Client: The target is a putative short chain type protein from Sordariomycetes, possibly just one domain: MTADTISLAGQVAIVTGSGRENGIGAAIALALARNGANVAVNYVSEASASRAETVAKRLKAVGARATIVQADISTPEGAAKLVQKTLEAFETDKVDILGTIWPTL

The starting nanobody, numbered sequentially rather than by an antibody scheme, is: EVQLLESGGGLVQPGGSLRLSCAASGRTISTYYMGWFRQAPGKGREFVATINPSGDFTYYGDSVKGRFTISRDNSKNTAYLQMNSLRAEDTAVYYCAASDRDYLVFDSPNSYDYWGQGTQVTVSS

Structure prediction before any mutation:
Amino acid sequence: MTADTISLAGQVAIVTGSGRENGIGAAIALALARNGANVAVNYVSEASASRAETVAKRLKAVGARATIVQADISTPEGAAKLVQKTLEAFETDKVDILGTIWPTL
Amino acid sequence: EVQLLESGGGLVQPGGSLRLSCAASGRTISTYYMGWFRQAPGKGREFVATINPSGDFTYYGDSVKGRFTISRDNSKNTAYLQMNSLRAEDTAVYYCAASDRDYLVFDSPNSYDYWGQGTQVTVSS
Repeated sequence: MTADTISLAGQVAIVTGSGRENGIGAAIALALARNGANVAVNYVSEASASRAETVAKRLKAVGARATIVQADISTPEGAAKLVQKTLEAFETDKVDILGTIWPTL
Repeated sequence: EVQLLESGGGLVQPGGSLRLSCAASGRTISTYYMGWFRQAPGKGREFVATINPSGDFTYYGDSVKGRFTISRDNSKNTAYLQMNSLRAEDTAVYYCAASDRDYLVFDSPNSYDYWGQGTQVTVSS
């Protein structure tokens, strides 16, 4: 048995509430990305798109694949969209990690 | 449907510059991400650059960062690629791409639905 370094390489993560550069979600997304996870950065409105883009760029700078996904996760339809679009973006049939930050209920 | 037409390719000496244009028609591109990809003979499509709809976010492939600049003029429905300090390895067909999806992997060709036919850039020593 060969001993390997354990990492998140190739795992797929969604982190909700990660579209703000200084938020808890962005910090979690960056931590996952540093360990090799591919990360979907969720945002809801067009007004927050540029912040999500900036977060995704930071994730890519540490070596991860990243996607931005516009979806309103306050609805079941939006939550389903987030998962489906993440699977499409990373060309995979599973999400390995779900970090959810629910800023308002 | 949006249709994309690249122009501005040609032959240039190493160290030279070219500016590529991507004229869009059929629909305004003001809400689209625009990207440039390139393909050298015998290779797959390589990501070059992407720009968001407003033009305030750009992202570059590592091989061109610092030498190439993507820009857009939404009033002319056109995207641009300014290529400086050109090298022999920049020789390729350059493709303009566009995406209006609600997700994007900036450097993945599969995130872009609309493609031009390409323009040849040749850097000869």

Where does it sit?

Consultant: Its CDR3 loop runs along the target strand T67 to Q70 and reaches helix residues K60, K81 and A89, while CDR1 and CDR2 gather around target E53. All structures and binding effects here are computed, not measured, and may be mistaken.

Client: What does D102M do? Binder D102 forms a salt bridge with target K81 and a backbone hydrogen bond with Q70.

Consultant: Predicted binding is greatly reduced, and no reliable placement emerges. Methionine could keep the backbone bond, so losing the charge is the likelier cause.

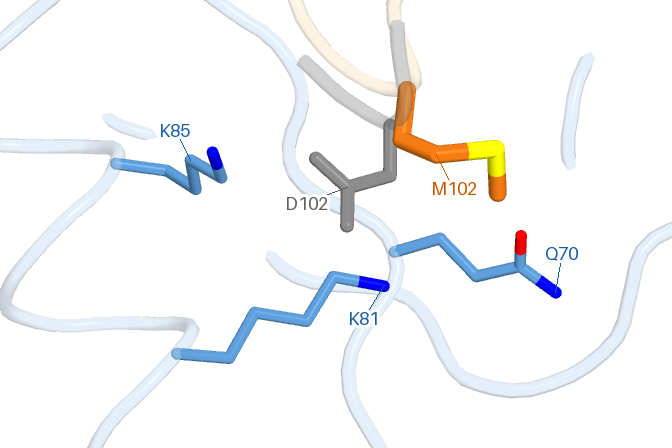
D102M beside target Q70, K81 and K85, with the old side chain gray, the new orange and the target blue. These views use one predicted model apiece and draw its polar contacts as dashes; the text counts only contacts that most of the models share.

Client: And F57Y+D102G+D107M? F57 lies against target E53 and K57, while the aspartates pair with target K81 and K60.

Consultant: This variant is predicted to bind far worse, and its position is uncertain. Removing both acids probably hurts on this lysine-rich surface, though the changes can't be separated.

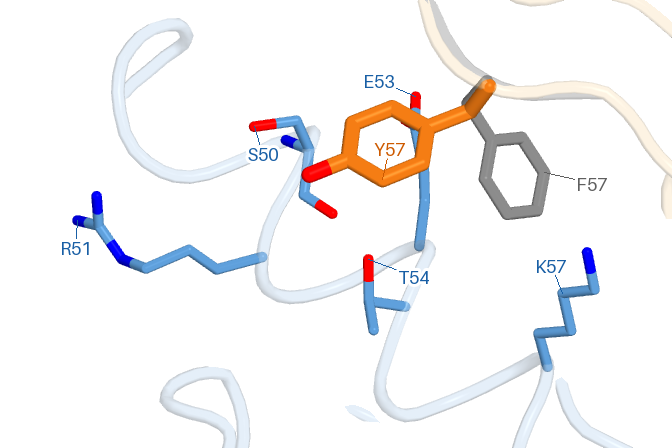
F57Y overlaid on the parent's pose, near target E53 and K57.

Client: What about M34I+P53R+V105I? Only V105 has steady contacts, with target T67 and A89.

Consultant: It is expected to be a stronger binder and becomes the parent sequence, the base for further changes. R53 forms a salt bridge with target E46, the larger I105 also reaches target F90, and binder L104 now rests against target I68. I34 makes no steady contact. Charge pairing and fuller packing may both contribute.

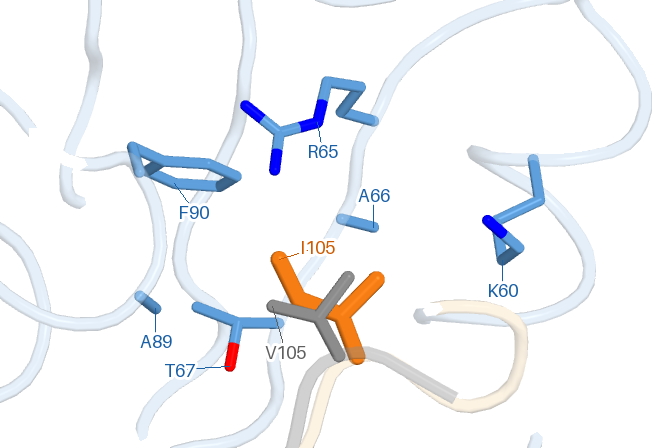
V105I among target T67, A89 and F90.

Client: How does D56N+Y59I+Y103T fare? On the target, D56 sits near the like-charged E53, Y59 touches K57 and K60, and Y103 covers V69, K85, E88 and A89.

Consultant: Predicted binding is sharply reduced, with no dependable pose. Losing the broad tyrosine rings plausibly outweighs any relief of repulsion.

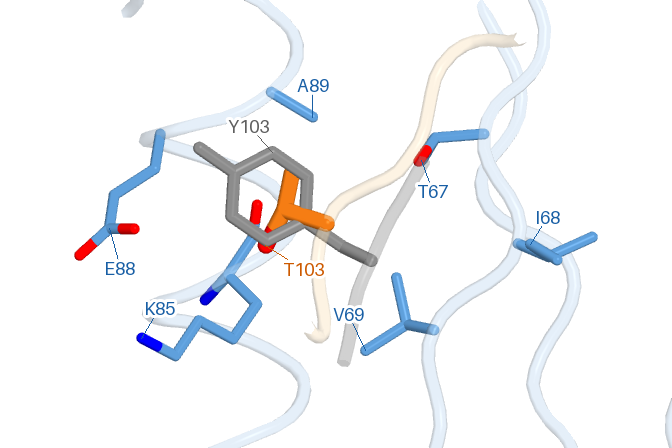
Y103T overlaid on the parent's pose, near target V69, K85, E88 and A89.

Client: And R53W+F57Y+D102T? R53 pairs with target E46, F57 meets target E53 and K57, and D102 pairs with target K81.

Consultant: It is expected to be a much weaker binder. Its contacts are unresolved, but neither tryptophan nor threonine can keep a salt bridge, which may explain the loss.

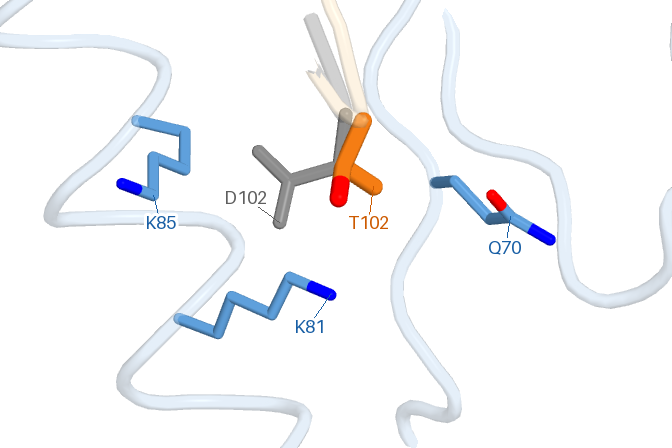
D102T overlaid on the parent's pose, near target Q70, K81 and K85.

Client: What about F57I alone, replacing the ring against target E53 and K57?

Consultant: It is predicted to bind far worse and can't be placed reliably. Isoleucine is also hydrophobic, so shape seems to matter: a flat ring may lie better across those long side chains.

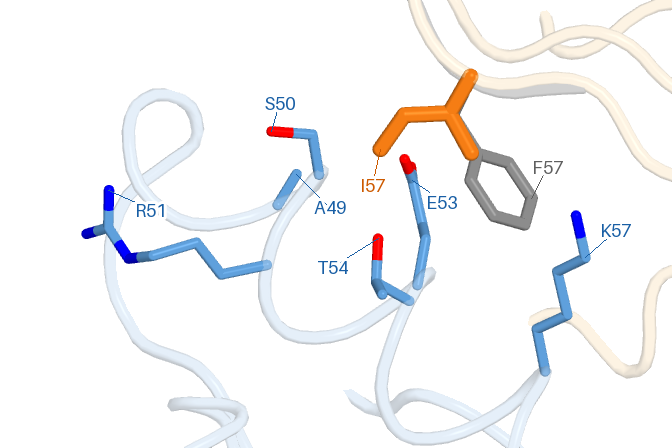
F57I overlaid on the parent's pose, near target E53, T54 and K57.

Client: And F57G+D102E+L104F? Besides that ring and the partner of target K81, this changes L104, which hydrogen-bonds through its backbone to target T67 and I68.

Consultant: Predicted binding is greatly reduced, leaving no clear pose. Losing the F57 ring could suffice, so this says little about the longer acid or the bulkier residue at 104.

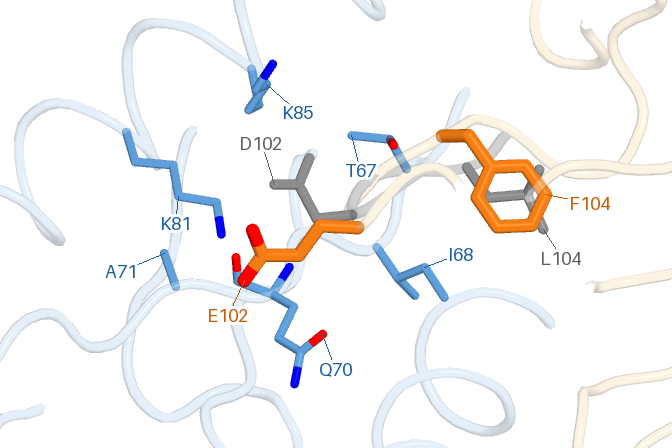
D102E+L104F overlaid on the parent's pose, near target T67, I68, Q70 and K81.

Client: What happens with F57M+Y103E+I105R? F57 lies on target E53 and K57, Y103 on the helix around target E88, and I105 on target T67, A89 and F90.

Consultant: The variant is predicted to bind much worse, with uncertain geometry. Glutamate may repel target E88, arginine probably suits the largely nonpolar patch poorly, and both rings are gone.

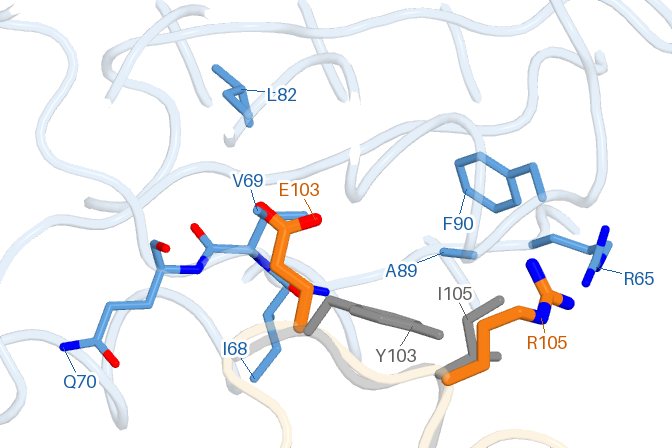
Y103E+I105R overlaid on the parent's pose, near target V69, A89 and F90.

Client: And S108E? Binder S108 has no steady contact with the target.

Consultant: Predicted binding is improved, and this becomes the parent sequence. E108 reaches target R65 in a loop, forming a salt bridge that apparently outweighs a lost hydrogen bond between binder N110 and target E91.

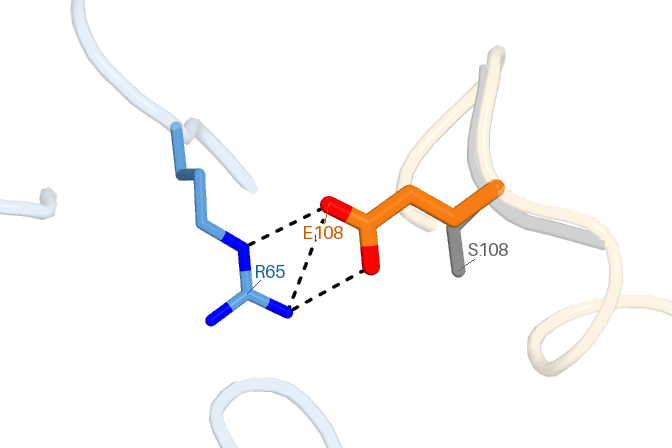
S108E beside target R65.

Client: How about F57Y+L104M+D107Y? F57 touches target E53 and K57, L104 lies on target I68, and D107 pairs with target K60.

Consultant: It is expected to be a far weaker binder, and no trustworthy pose results. Leaving target K60 without its acid is one plausible cause, though either other change could contribute.

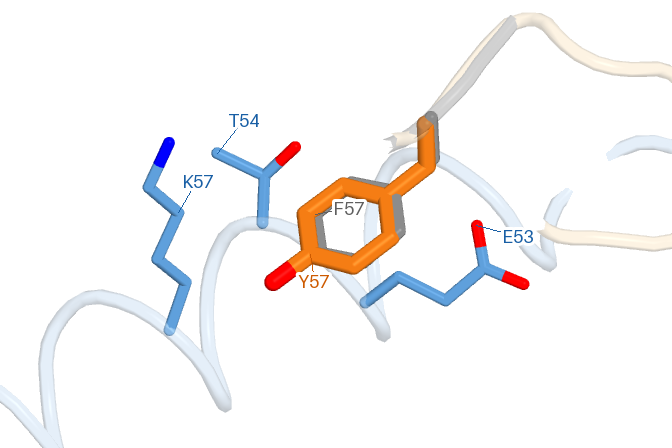
F57Y overlaid on the parent's pose, near target E53, T54 and K57.

Client: And N52H+F57Y+F106H? All three original residues touch target E53, N52 with a hydrogen bond, and F106 also lies against target A56.

Consultant: Predicted binding is heavily reduced, and the placement is unclear. Together the changes may disturb the close fit around target E53, with histidine a smaller, more polar substitute for F106.

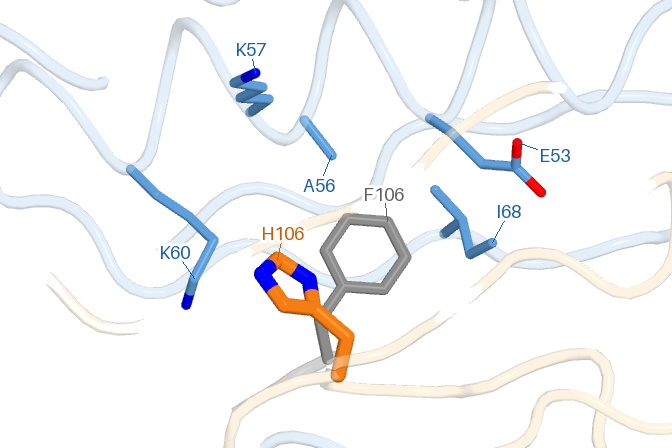
F106H overlaid on the parent's pose, near target E53, A56 and I68.

Client: What does L104E do? The leucine's backbone bonds to target T67 and I68, and it rests against I68.

Consultant: It is predicted to bind far worse, without a settled pose. Glutamate offers the same backbone groups, so the side chain evidently matters, probably because a charge sits badly against nonpolar target I68.

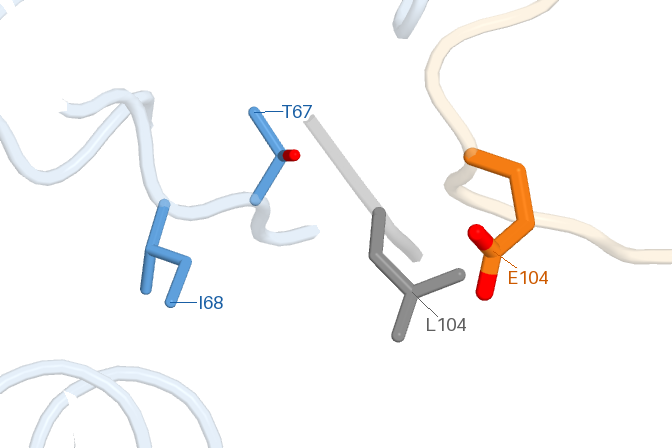
L104E beside target T67 and I68.

Client: And D56S, at the aspartate close to the negative charge of target E53?

Consultant: Predicted binding is greatly reduced, and the binder's position becomes doubtful. The contacts don't explain this, since removing a like charge would ordinarily help.

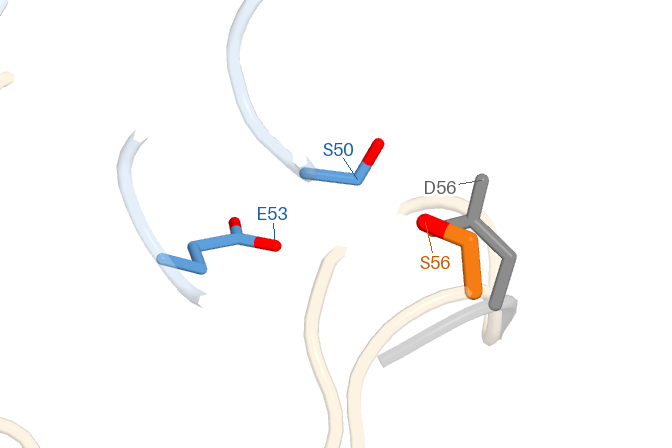
D56S overlaid on the parent's pose, near target S50 and E53.

Client: What about D56G, at that same neighbor of target E53?

Consultant: This too is expected to be a much weaker binder. G56 has no steady contact, and binder D102 stops leaning on target K85. Perhaps the aspartate supports the shape of CDR2, but that is conjecture.

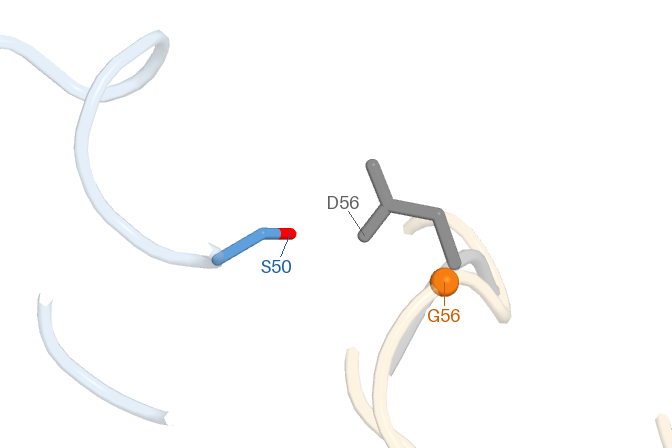
D56G beside target S50.

Client: And R53P+I105V+N110R? R53 pairs with target E46, I105 touches target T67, A89 and F90, and N110 only grazes target E91.

Consultant: It is predicted to bind much worse. Restoring proline and valine loses the contacts with target E46 and F90. R110 gains a salt bridge to target E91 and hydrogen bonds to the backbone of target E88 and A89, but like charges approach: binder R110 with target R65, and binder E108 with target E91. The losses seem to dominate.

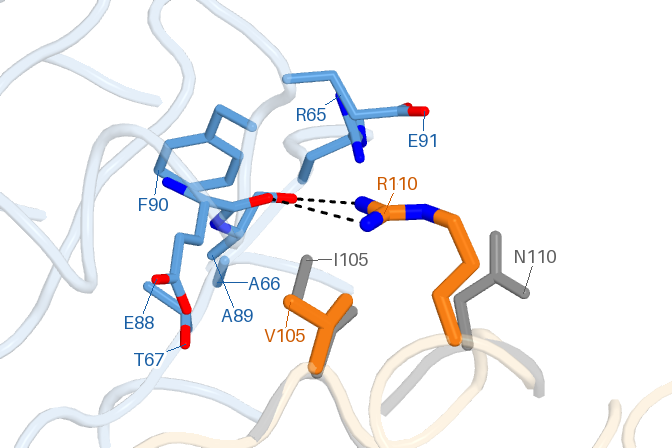
I105V+N110R among target R65, A89, F90 and E91.

Client: How does F57K+Y103K+F106I fare? These rings lie on the target's helices, near K57, K85 and A56 respectively.

Consultant: Predicted binding is sharply reduced, with no credible pose. Aromatic packing is probably lost, and the new lysines may be repelled by the target's own.

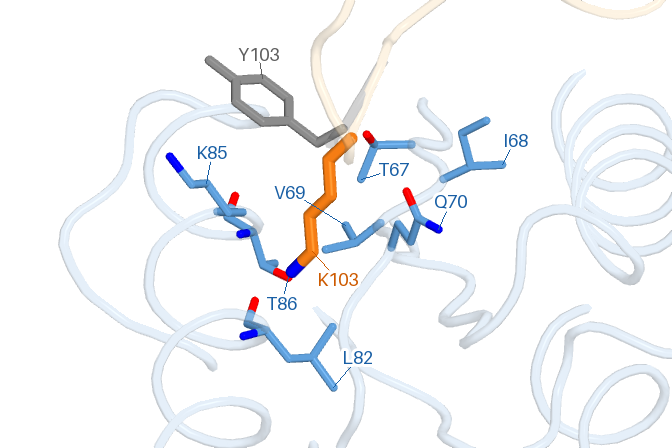
Y103K overlaid on the parent's pose, near target V69, L82 and K85.

Client: And Y33W+N52H+D107Y? Y33 and N52 hydrogen-bond to target E53, and D107 pairs with target K60.

Consultant: The variant is expected to be a far weaker binder, and its contacts can't be assigned. Larger side chains may spoil the hydrogen-bond geometry, while tyrosine can't replace the acid's charge.

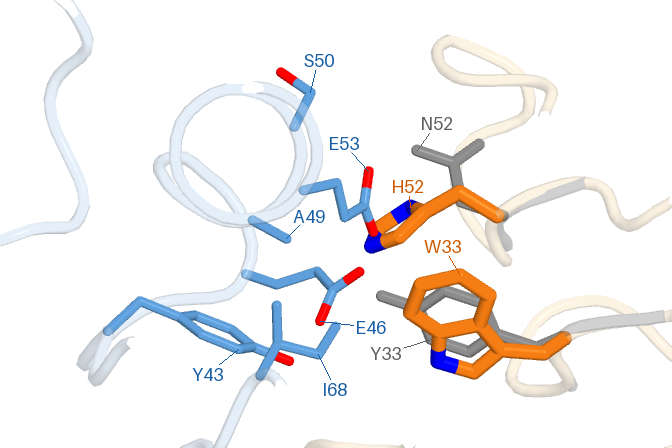
Y33W+N52H overlaid on the parent's pose, near target Y43, E53 and I68.

Client: What about Y32F+S99N+D113N? None of these binder residues steadily touches the target.

Consultant: It is predicted to bind better and becomes the parent sequence. The new residues make no steady contacts either, and binder Y103 loses touch with target V69, so contacts don't explain the gain. An effect on loop shape is possible.

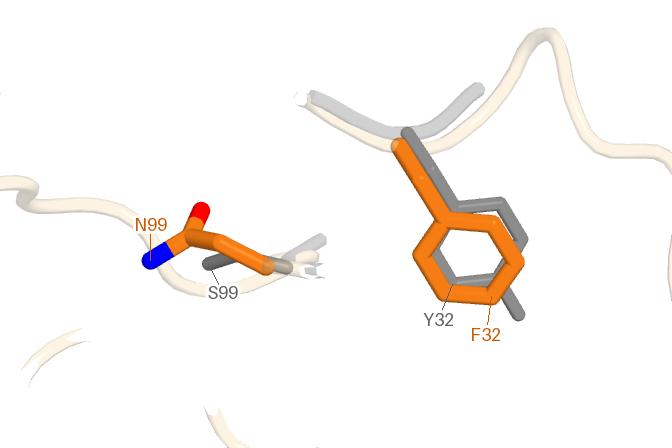
Y32F+S99N, with no target residue close enough to draw.

Client: And N110R alone? In this parent sequence, N110 hydrogen-bonds to target E91.

Consultant: Predicted binding is essentially unchanged, so N110 stays. R110 forms a salt bridge with target E91, and binder Y103 gains a hydrogen bond to target E88, but repulsion from target R65 may cancel the benefit. This suggests the reversions drive the loss in R53P+I105V+N110R, although the parent sequences differ.

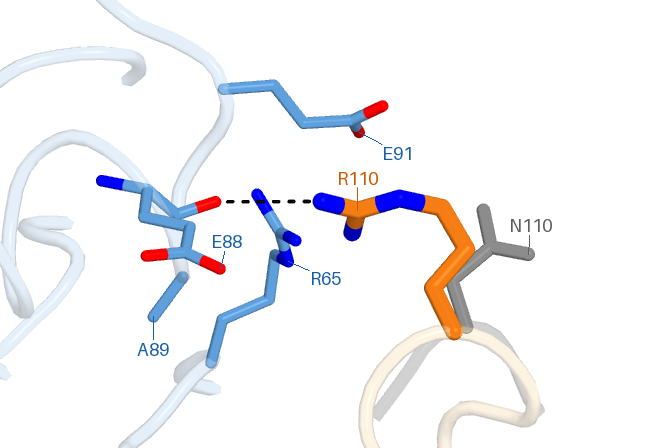
N110R among target R65, E88, A89 and E91.

Client: Which design is best overall?

Consultant: The one carrying Y32F+M34I+P53R+S99N+V105I+S108E+D113N, which is predicted to bind far better than the start, with a confidently modelled interface: EVQLLESGGGLVQPGGSLRLSCAASGRTISTFYIGWFRQAPGKGREFVATINRSGDFTYYGDSVKGRFTISRDNSKNTAYLQMNSLRAEDTAVYYCAANDRDYLIFDEPNSYNYWGQGTQVTVSS

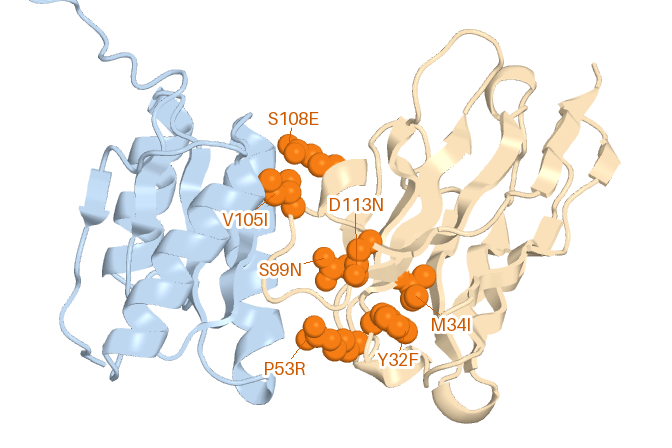
The final complex, with the target pale blue, the binder pale orange and side chains that differ from the start as orange spheres.

Client: So what does this target want from a binder?

Consultant: The predictions favor a CDR3 whose backbone pairs with the target strand at binder positions 102 and 104, with nonpolar L104 on target I68 and I105 reaching target F90. They favor complementary charges: binder D102, D107 and E108 facing target K81, K60 and R65, and binder R53 facing target E46. Binder Y33 and N52 supply hydrogen bonds to target E53, while the binder's aromatic F57, Y59, Y103 and F106 cover the helices.

Single changes support binder D56, F57, D102, L104 and E108 most directly; the other preferences rest on combined changes. The predictions argue against trading away the rings, putting charge on the nonpolar patches or removing interface acids, even D56, whose nearby like charge makes it look dispensable.